Editing a nanobody against the toxin RelE

The target is the addiction module toxin RelE from Micrococcales, or possibly one domain of it: MKPLDFSPLADEKWAYIVEHDRKLAEAIDPVFDRIESGALPGQMFDNHARFTTVRVHGRDEICAVVWEVKDDHLYVVYVGRSPVS

The starting binder is a nanobody of 125 residues: QVQLVESGGGSVQAGGSLRLSCAASGTVSLIEILGWFRQAPGKEREGVAALATSDGTTYYADSVKGRFTVSLDNAKNTVYLQMNSLKPEDTALYYCAARNIFPPENPVNFSARYWGQGTQVTVSA

Computed backbone of the complex, before any changes:
């Protein structure tokens, strides 16, 4: 099992979400667990990155989590509003 | 980002006591659960004790109830584990751990986001 780590940008966005949007934080938090455990392989994006989308029930906006698979860890590089529709 | 640094480990004879400390720094105000885990050689890491930051509610593994006490000093952002009546079976590497969102189930054994490097506790017969 590879530990999950966050880029400085992703960490800042995650802290903001936790502080300001509780329902979104609660939707994203278990996604990190599933990525770390290997239960969520994600979709391939640009050869070296994987992603998944997340939404809060009843909201239109879609958020994404993007991560890279490194030799000894998983590296979250983006958390936030999905750039794809 | 939260950083966790443990201290207070050491060697003690069975029946003795130790107090572990965990200093937390960074975005500590965003942490809803703090706790202690341990890993003995050849065993899986297990939750020992946890504390909810909202109201101070504490949770303990059955194997340590009545012997261990977890507490929080908010002024110093430091979590303590007071370990009394120690047994050889308590020998392990002890880790401080934290998570932003209080878990929906099993607070003692929560899935942590932040880990310390660990401090060794050795209990001799």
């Amino acid at each position: 099992m590879k530990p999950l780590d966050f880029s400085p940008l992703a960490d800042e966005k995650w802290a903001y979400i936790v502080e300001h949007d509780r329902k979104l934080a609660e939707a994203i938090d278990p996604v990190f667990d599933r990525i770390e455990s290997g239960a969520l392989p994600g979709q391939m994006f640009d050869n070296h990155a994987r992603f998944t989308t997340v939404r809060v029930h009843g909201r239109d906006e879609i958020c994404a989590v993007v991560w890279e698979v490194k030799d000894d860890h998983l590296y979250v590089v983006y958390v936030g509003r999905s750039p794809v529709s | 980002q939260v950083q966790l640094v443990e201290s207070g480990g050491g060697s003690v004879q069975a029946g003795g006591s130790l107090r572990l400390s965990c200093a937390a720094s960074g975005t500590v105000s965003l942490i809803e659960i703090l706790g202690w885990f341990r890993q003995a050689p050849g065993k899986e890491r297990e939750g020992v004790a946890a504390l909810a930051t909202s109201d101070g509610t504490t949770y303990y593994a059955d194997s340590v109830k009545g012997r261990f006490t977890v507490s929080l000093d908010n002024a110093k952002n430091t979590v303590y584990l007071q370990m009394n009546s120690l047994k050889p079976e308590d020998t392990a590497l002890y880790y401080c751990a934290a998570r932003n969102i209080f878990p929906p189930e099993n607070p003692v054994n929560f899935s942590a986001r932040y880990w310390g490097q660990g401090t060794q506790v050795t209990v001799s017969a």

The site spans two helical stretches of the target, Asp11 to Glu19 and Arg22 to Glu36, along with its N-terminal loop and strand. It is rich in acidic residues, set among hydrophobic ones such as Trp14, Val18 and Phe32. Numbering runs sequentially along each chain and follows no antibody scheme. All structures and binding effects described here are computed, not measured.

In the starting model, the binder's CDR3 loop supplies Arg99 and Arg113, which both form salt bridges with target Asp29 and Asp33. In the same loop, Asn100 hydrogen-bonds to target Trp14, and Ile101 rests against target Arg22 and Asp29. From CDR1, Leu30 lies against target Ala15, Val18 and Glu19, while Glu32 pairs with target Arg22. This design is the first lead, and each step edits the current lead and is compared with it.

Step 1 makes the edit p.Ile101Leu, and the modelled interface improves. Leucine keeps isoleucine's contacts with target Arg22 and Asp29 and adds Ala25 and Glu26. The two side chains are the same size, but leucine branches one carbon farther from the backbone, which probably lets it fit more closely along the helix. The edit is carried forward.

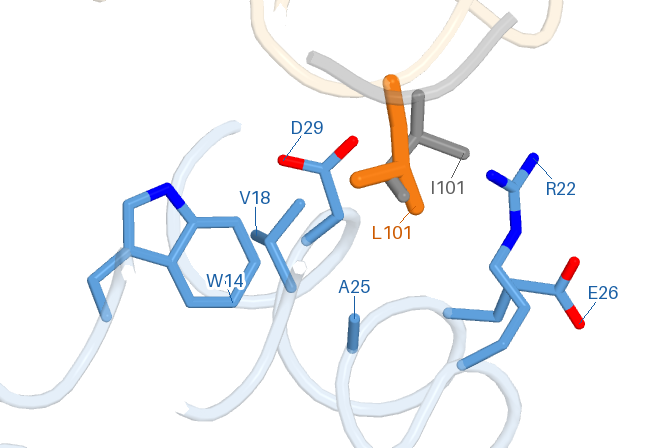
The edit p.Ile101Leu, with the old side chain in gray, the new one in orange and target residues, including Arg22, Ala25, Glu26 and Asp29, in blue. These views use one predicted model apiece and draw its polar contacts as dashes; only those that persist from model to model count as bonds in the text.

In step 2, p.Arg113Lys reduces predicted binding. Besides its two salt bridges, arginine hydrogen-bonds to the backbone of target Asp29 and lies against Phe6 and Phe32. Lysine retains only the Phe32 contact, and binder Asn100 loses its packing against target Trp14. Positive charge alone seems unable to replace arginine's flat guanidinium group, which donates hydrogen bonds in several directions. Arg113 stays.

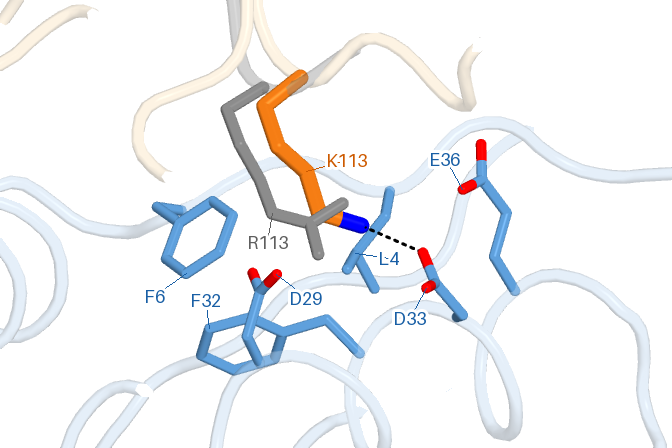
The edit p.Arg113Lys beside target Phe6, Asp29, Phe32 and Asp33.

Step 3, p.Leu101Phe, is far inferior by the score. The ring touches everything leucine does, plus target Trp14, and binder Ser111 gains a hydrogen bond to target Glu36. However, binder Leu30 and Asn100 lose packing against target Ala15 and Trp14 respectively, and binder Tyr114 loses its hydrogen bond to target Asp11. Accommodating the ring may displace the rest of the binder. The current lead keeps leucine.

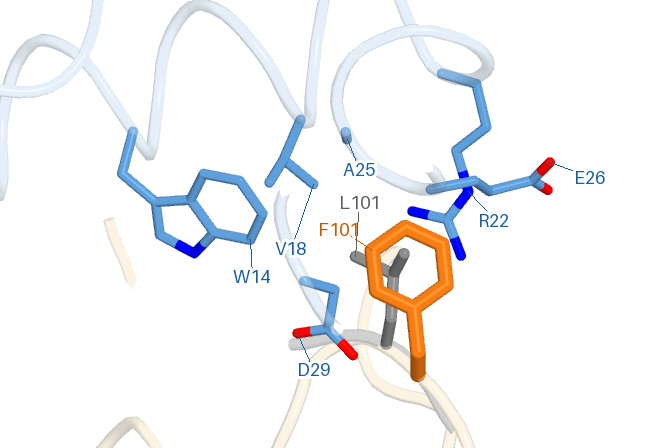
The edit p.Leu101Phe among target Trp14, Arg22, Ala25, Glu26 and Asp29.

With p.Leu101His in step 4, the modelled interface deteriorates sharply. Leucine lies along the target helix from Arg22 to Asp29, whereas the histidine variant cannot be placed reliably, so there are no new contacts to compare. A rigid, polar ring may be a poor substitute for an aliphatic side chain here. The edit is dropped.

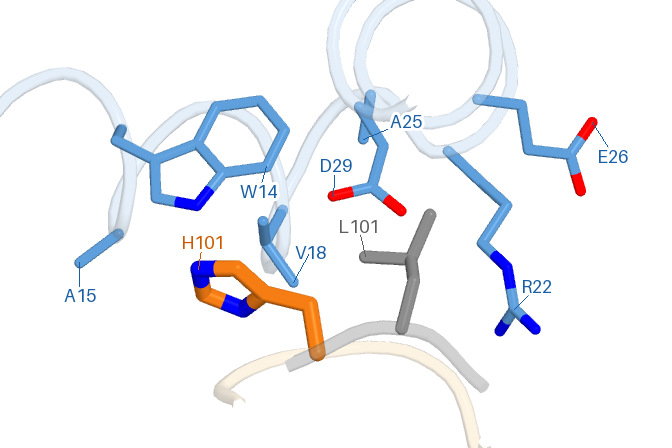
The edit p.Leu101His with target Trp14, Val18, Arg22, Ala25 and Asp29.

Step 5 introduces p.Tyr114Asn in CDR3, and predicted binding is greatly improved. Both side chains hydrogen-bond to target Asp11, so the differences lie elsewhere. In the binder's framework, Glu44 gains a hydrogen bond to the backbone of target Met1, and Trp115 meets target Pro3. Binder Ser111 also bonds to target Glu36, though Asn100 gives up its packing against target Trp14. Removing the aromatic ring plausibly lets the binder settle against the target's N-terminus. This variant becomes the current lead.

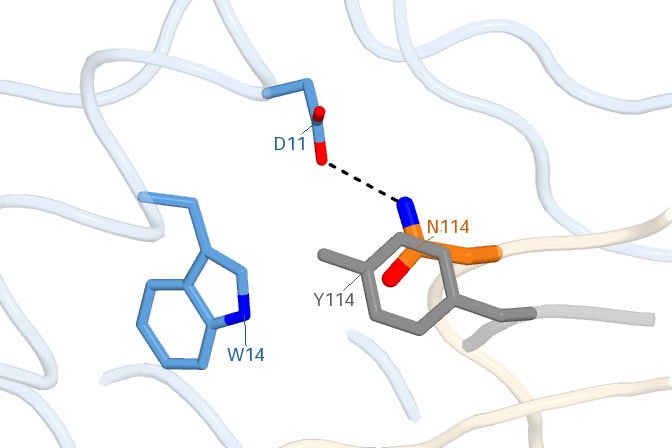
The edit p.Tyr114Asn near target Asp11 and Trp14.

Step 6, p.Ser111Gly, is superior by the score. Serine at this CDR3 position hydrogen-bonds to target Asp33 and Glu36, while glycine only grazes them, so the contacts do not explain the gain. Glycine may relieve crowding or permit a backbone shape that suits the loop. It joins Leu101 and Asn114 in the current lead.

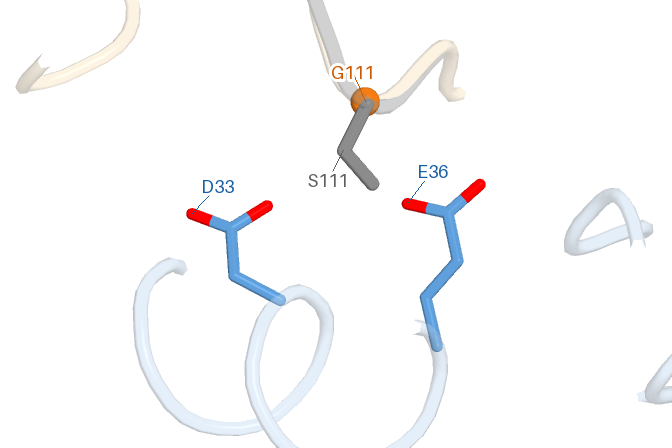
The edit p.Ser111Gly opposite target Asp33 and Glu36.

In step 7, p.Leu101Thr greatly reduces predicted binding. In the current lead, leucine touches target Val18 as well as Arg22, Ala25, Glu26 and Asp29. Threonine reaches only Asp29, to which it forms a hydrogen bond. That bond apparently cannot repay the loss of broad packing, and leucine is retained.

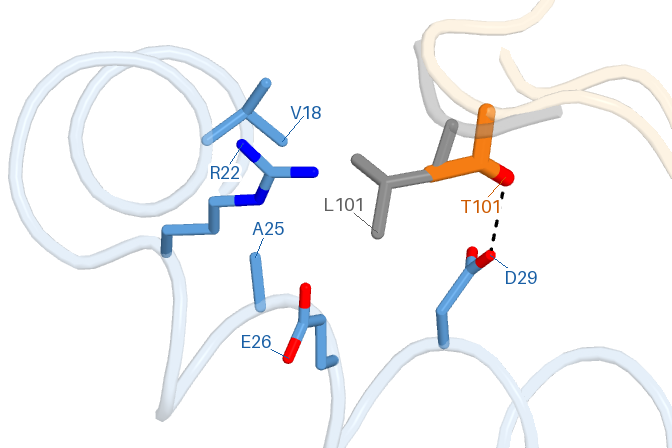
The edit p.Leu101Thr with target Val18, Arg22, Ala25, Glu26 and Asp29.

Step 8 moves to CDR1 with p.Leu30Ala, and the modelled interface deteriorates. Leucine rests against target Val18 and Glu19, but alanine's methyl group scarcely reaches Val18. The longer side chain probably helps by covering nonpolar surface on this helix. Leu30 remains.

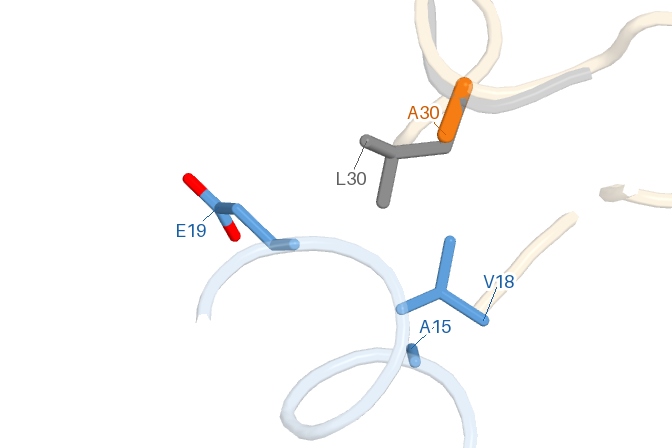
The edit p.Leu30Ala beside target Ala15, Val18 and Glu19.

After p.Asn109Thr in step 9, predicted binding is essentially unchanged. Neither residue at this CDR3 position makes a lasting contact with the target. Elsewhere, binder Asn100 and Phe110 gain packing against target Trp14 and Asp33 respectively, and binder Arg113 adds a salt bridge to target Glu36, while Leu101 loses target Val18. The rearrangement brings no net benefit and the edit is not adopted.

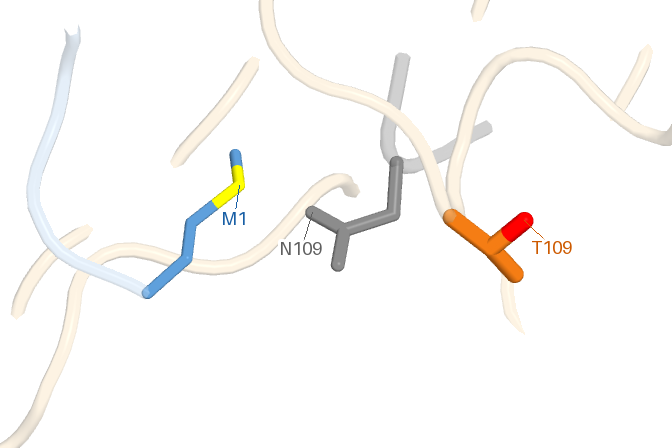
The edit p.Asn109Thr, shown with target Met1.

Step 10 applies p.Arg113Lys to a lead that now carries Gly111 and Asn114, and the result is far inferior by the score. Arginine engages target Phe6, Asp29, Phe32 and Asp33, whereas the lysine variant has no dependable placement. The outcome agrees with step 2: the intervening edits have not made lysine an adequate substitute. Arginine is kept.

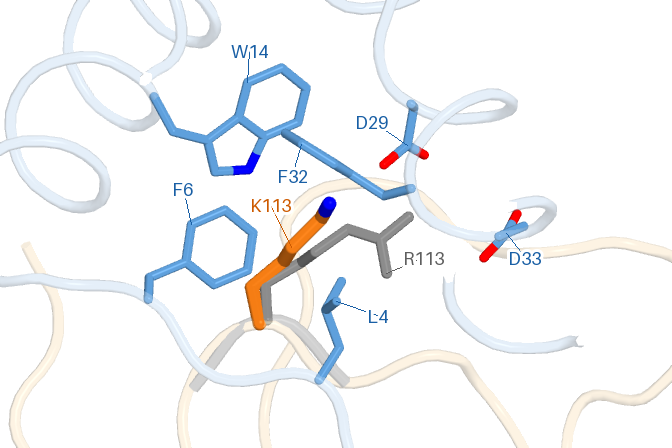
The edit p.Arg113Lys, laid onto the earlier design's pose, with target Phe6, Asp29, Phe32 and Asp33.

Step 11 tries p.Arg113Tyr, and predicted binding is much reduced. The position of this variant is also too uncertain for its contacts to be read. Tyrosine could in principle lie against target Phe6 and Phe32, but it cannot form arginine's salt bridges with Asp29 and Asp33. Together with lysine, it suggests that the position needs both arginine's charge and its shape. The edit is discarded.

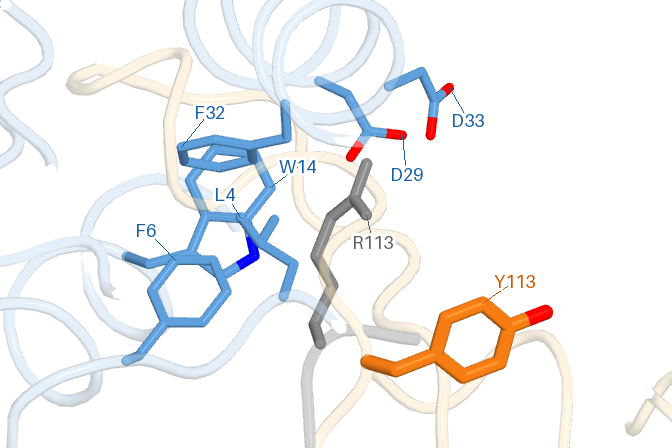
The edit p.Arg113Tyr, superimposed on the earlier design's pose, with target Phe6, Asp29, Phe32 and Asp33.

With p.Gly111Asn in step 12, the modelled interface deteriorates markedly. Glycine skims target Asp33 and Glu36, and asparagine skims only Asp33. Binder Arg113 gains a salt bridge to target Glu36 but loses its hydrogen bond to the Asp29 backbone, while framework residues Gln1 and Arg45 part from target Glu12 and Pro3 respectively. A side chain here may push the binder out of its seat. Gly111 stays.

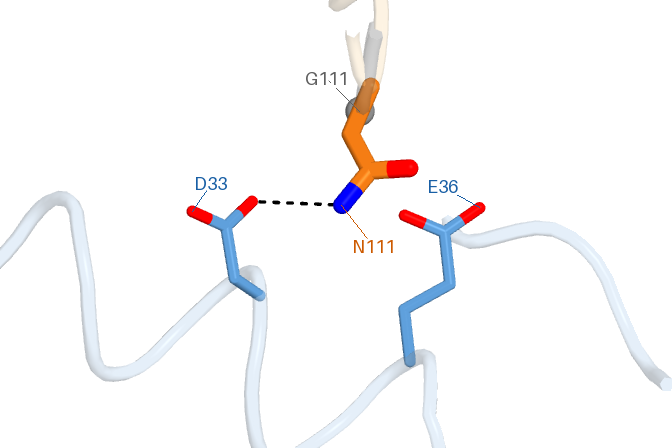
The edit p.Gly111Asn near target Asp33 and Glu36.

Step 13, p.Asn114Arg, leaves predicted binding about the same. Asparagine's hydrogen bond to target Asp11 gives way to glancing contacts with Asp5 and Asp11, and binder Gln1 loses target Glu12. Although arginine carries the opposite charge to these aspartates, no salt bridge appears. The current lead keeps asparagine.

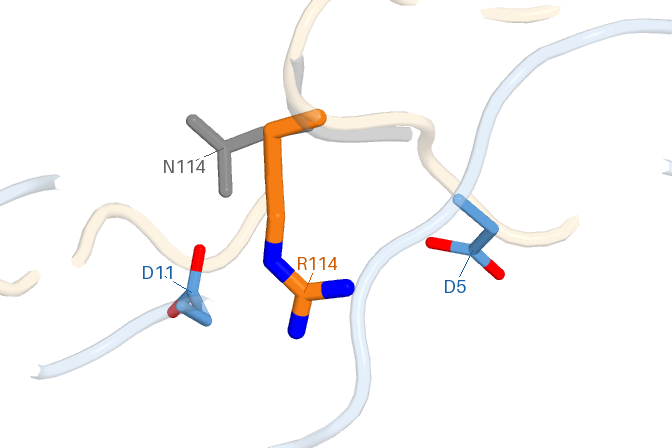
The edit p.Asn114Arg with target Asp5 and Asp11.

In step 14, p.Leu101Ser proves far inferior by the score. Serine touches target Trp14 and hydrogen-bonds to Asp29, but abandons leucine's contacts with Val18, Arg22, Ala25 and Glu26. Binder Phe102 takes over the last three, yet binder Glu32 loses its salt bridge to target Arg22, and Asn100 loses target Val18. As with threonine, a short polar side chain seems unable to fill this space, even with a neighbor's help. Leucine remains.

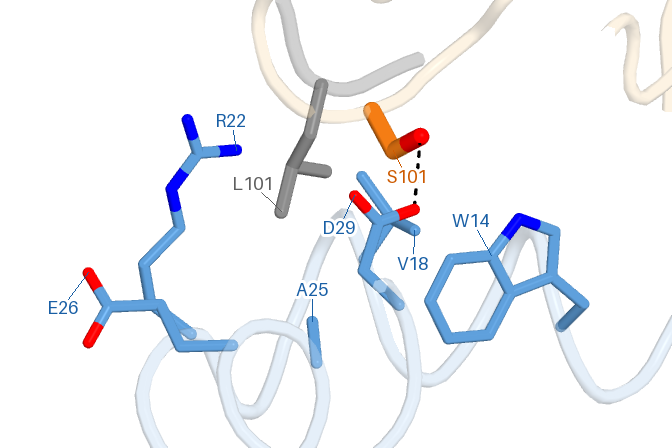
The edit p.Leu101Ser among target Trp14, Val18, Arg22, Ala25, Glu26 and Asp29.

Step 15 makes the edit p.Asn114Asp, which reduces predicted binding. Aspartate has nearly the shape of asparagine, but in place of a hydrogen bond it sets a negative charge beside target Asp11. Repulsion between the two carboxylates is the likely cost, and the edit is set aside.

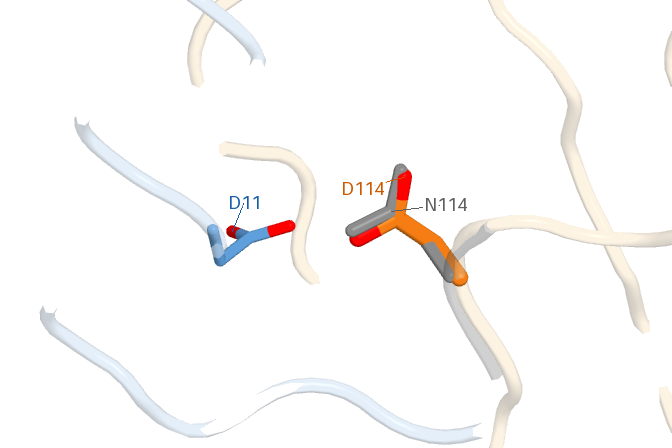
The edit p.Asn114Asp beside target Asp11.

With p.Asn114Gly in step 16, the modelled interface holds roughly level. The hydrogen bond to target Asp11 disappears, and binder Gln1 and Leu101 lose target Glu12 and Val18 respectively. Since glycine and arginine both do about as well as asparagine, the gain in step 5 probably comes more from removing tyrosine than from any bond asparagine makes. The current lead is unchanged.

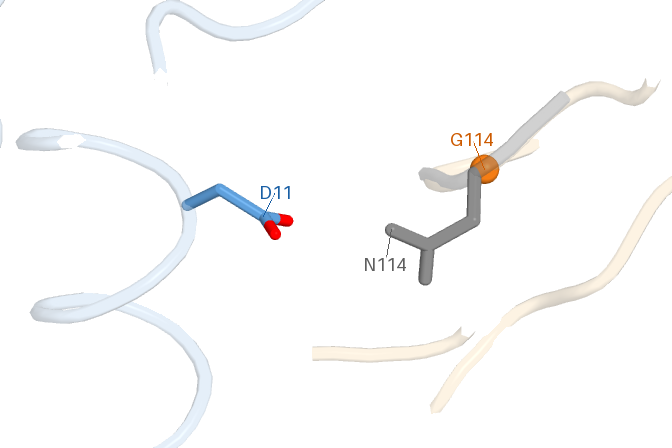
The edit p.Asn114Gly, shown with target Asp11.

Step 17 brings p.Gly111His, and predicted binding is strongly reduced. Histidine presses against target Asp33, which glycine only brushes, and binder Arg113 adds a salt bridge to target Glu36. As in step 12, however, binder Gln1 and Arg45 lose target Glu12 and Pro3, and here Asn114 also loses its bond to target Asp11. Added bulk again appears to unsettle distant contacts, and glycine is retained.

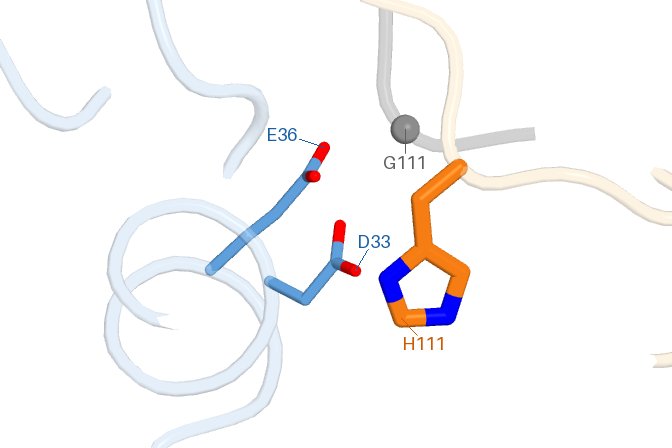
The edit p.Gly111His opposite target Asp33 and Glu36.

In step 18, p.Asn109Asp makes the modelled interface deteriorate severely. Asparagine has no persistent partner on the target, aspartate only just reaches target Met1, and binder Leu101 loses target Glu26. These small shifts hardly explain so large an effect. Because neutral threonine is tolerated here, longer-range repulsion from the acidic site is a reasonable guess. Asn109 stays.

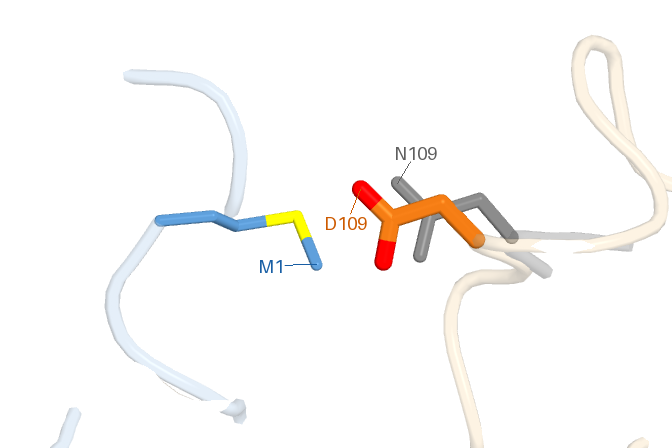
The edit p.Asn109Asp with target Met1.

The best design is the lead reached in step 6, carrying p.Ile101Leu, p.Ser111Gly and p.Tyr114Asn. Its predicted binding is greatly improved over the start, and its interface is modelled with confidence.

Its sequence is: QVQLVESGGGSVQAGGSLRLSCAASGTVSLIEILGWFRQAPGKEREGVAALATSDGTTYYADSVKGRFTVSLDNAKNTVYLQMNSLKPEDTALYYCAARNLFPPENPVNFGARNWGQGTQVTVSA

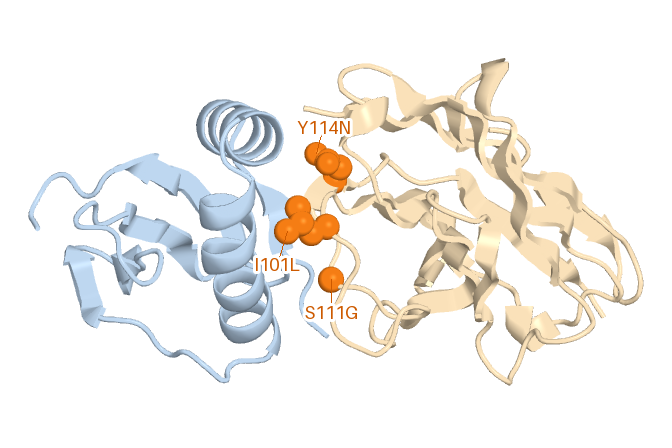
The whole final complex, with the target in pale blue, the binder in pale orange and the side chains that differ from the start as orange spheres.

Against this target, the predictions favor a binder anchored by CDR3. Position 113 calls for arginine, which joins binder Arg99 in pairing with target Asp29 and Asp33 while lying against Phe6 and Phe32. Position 101 calls for a medium-sized aliphatic side chain across target Val18 and the helix from Arg22 to Asp29, with leucine the best of those tried. In CDR1, position 30 benefits from leucine's reach toward target Val18 and Glu19. Binder Glu32, Asn100 and the framework contacts near the target's N-terminus complete the modelled interface, though no step tests them directly.

The predictions also favor leaving room: glycine at binder position 111, and asparagine, glycine or arginine over tyrosine at 114. They disfavor lysine or tyrosine at 113, rings or short polar side chains at 101, and aspartate at 109 or 114, where it adds negative charge near an already acidic surface.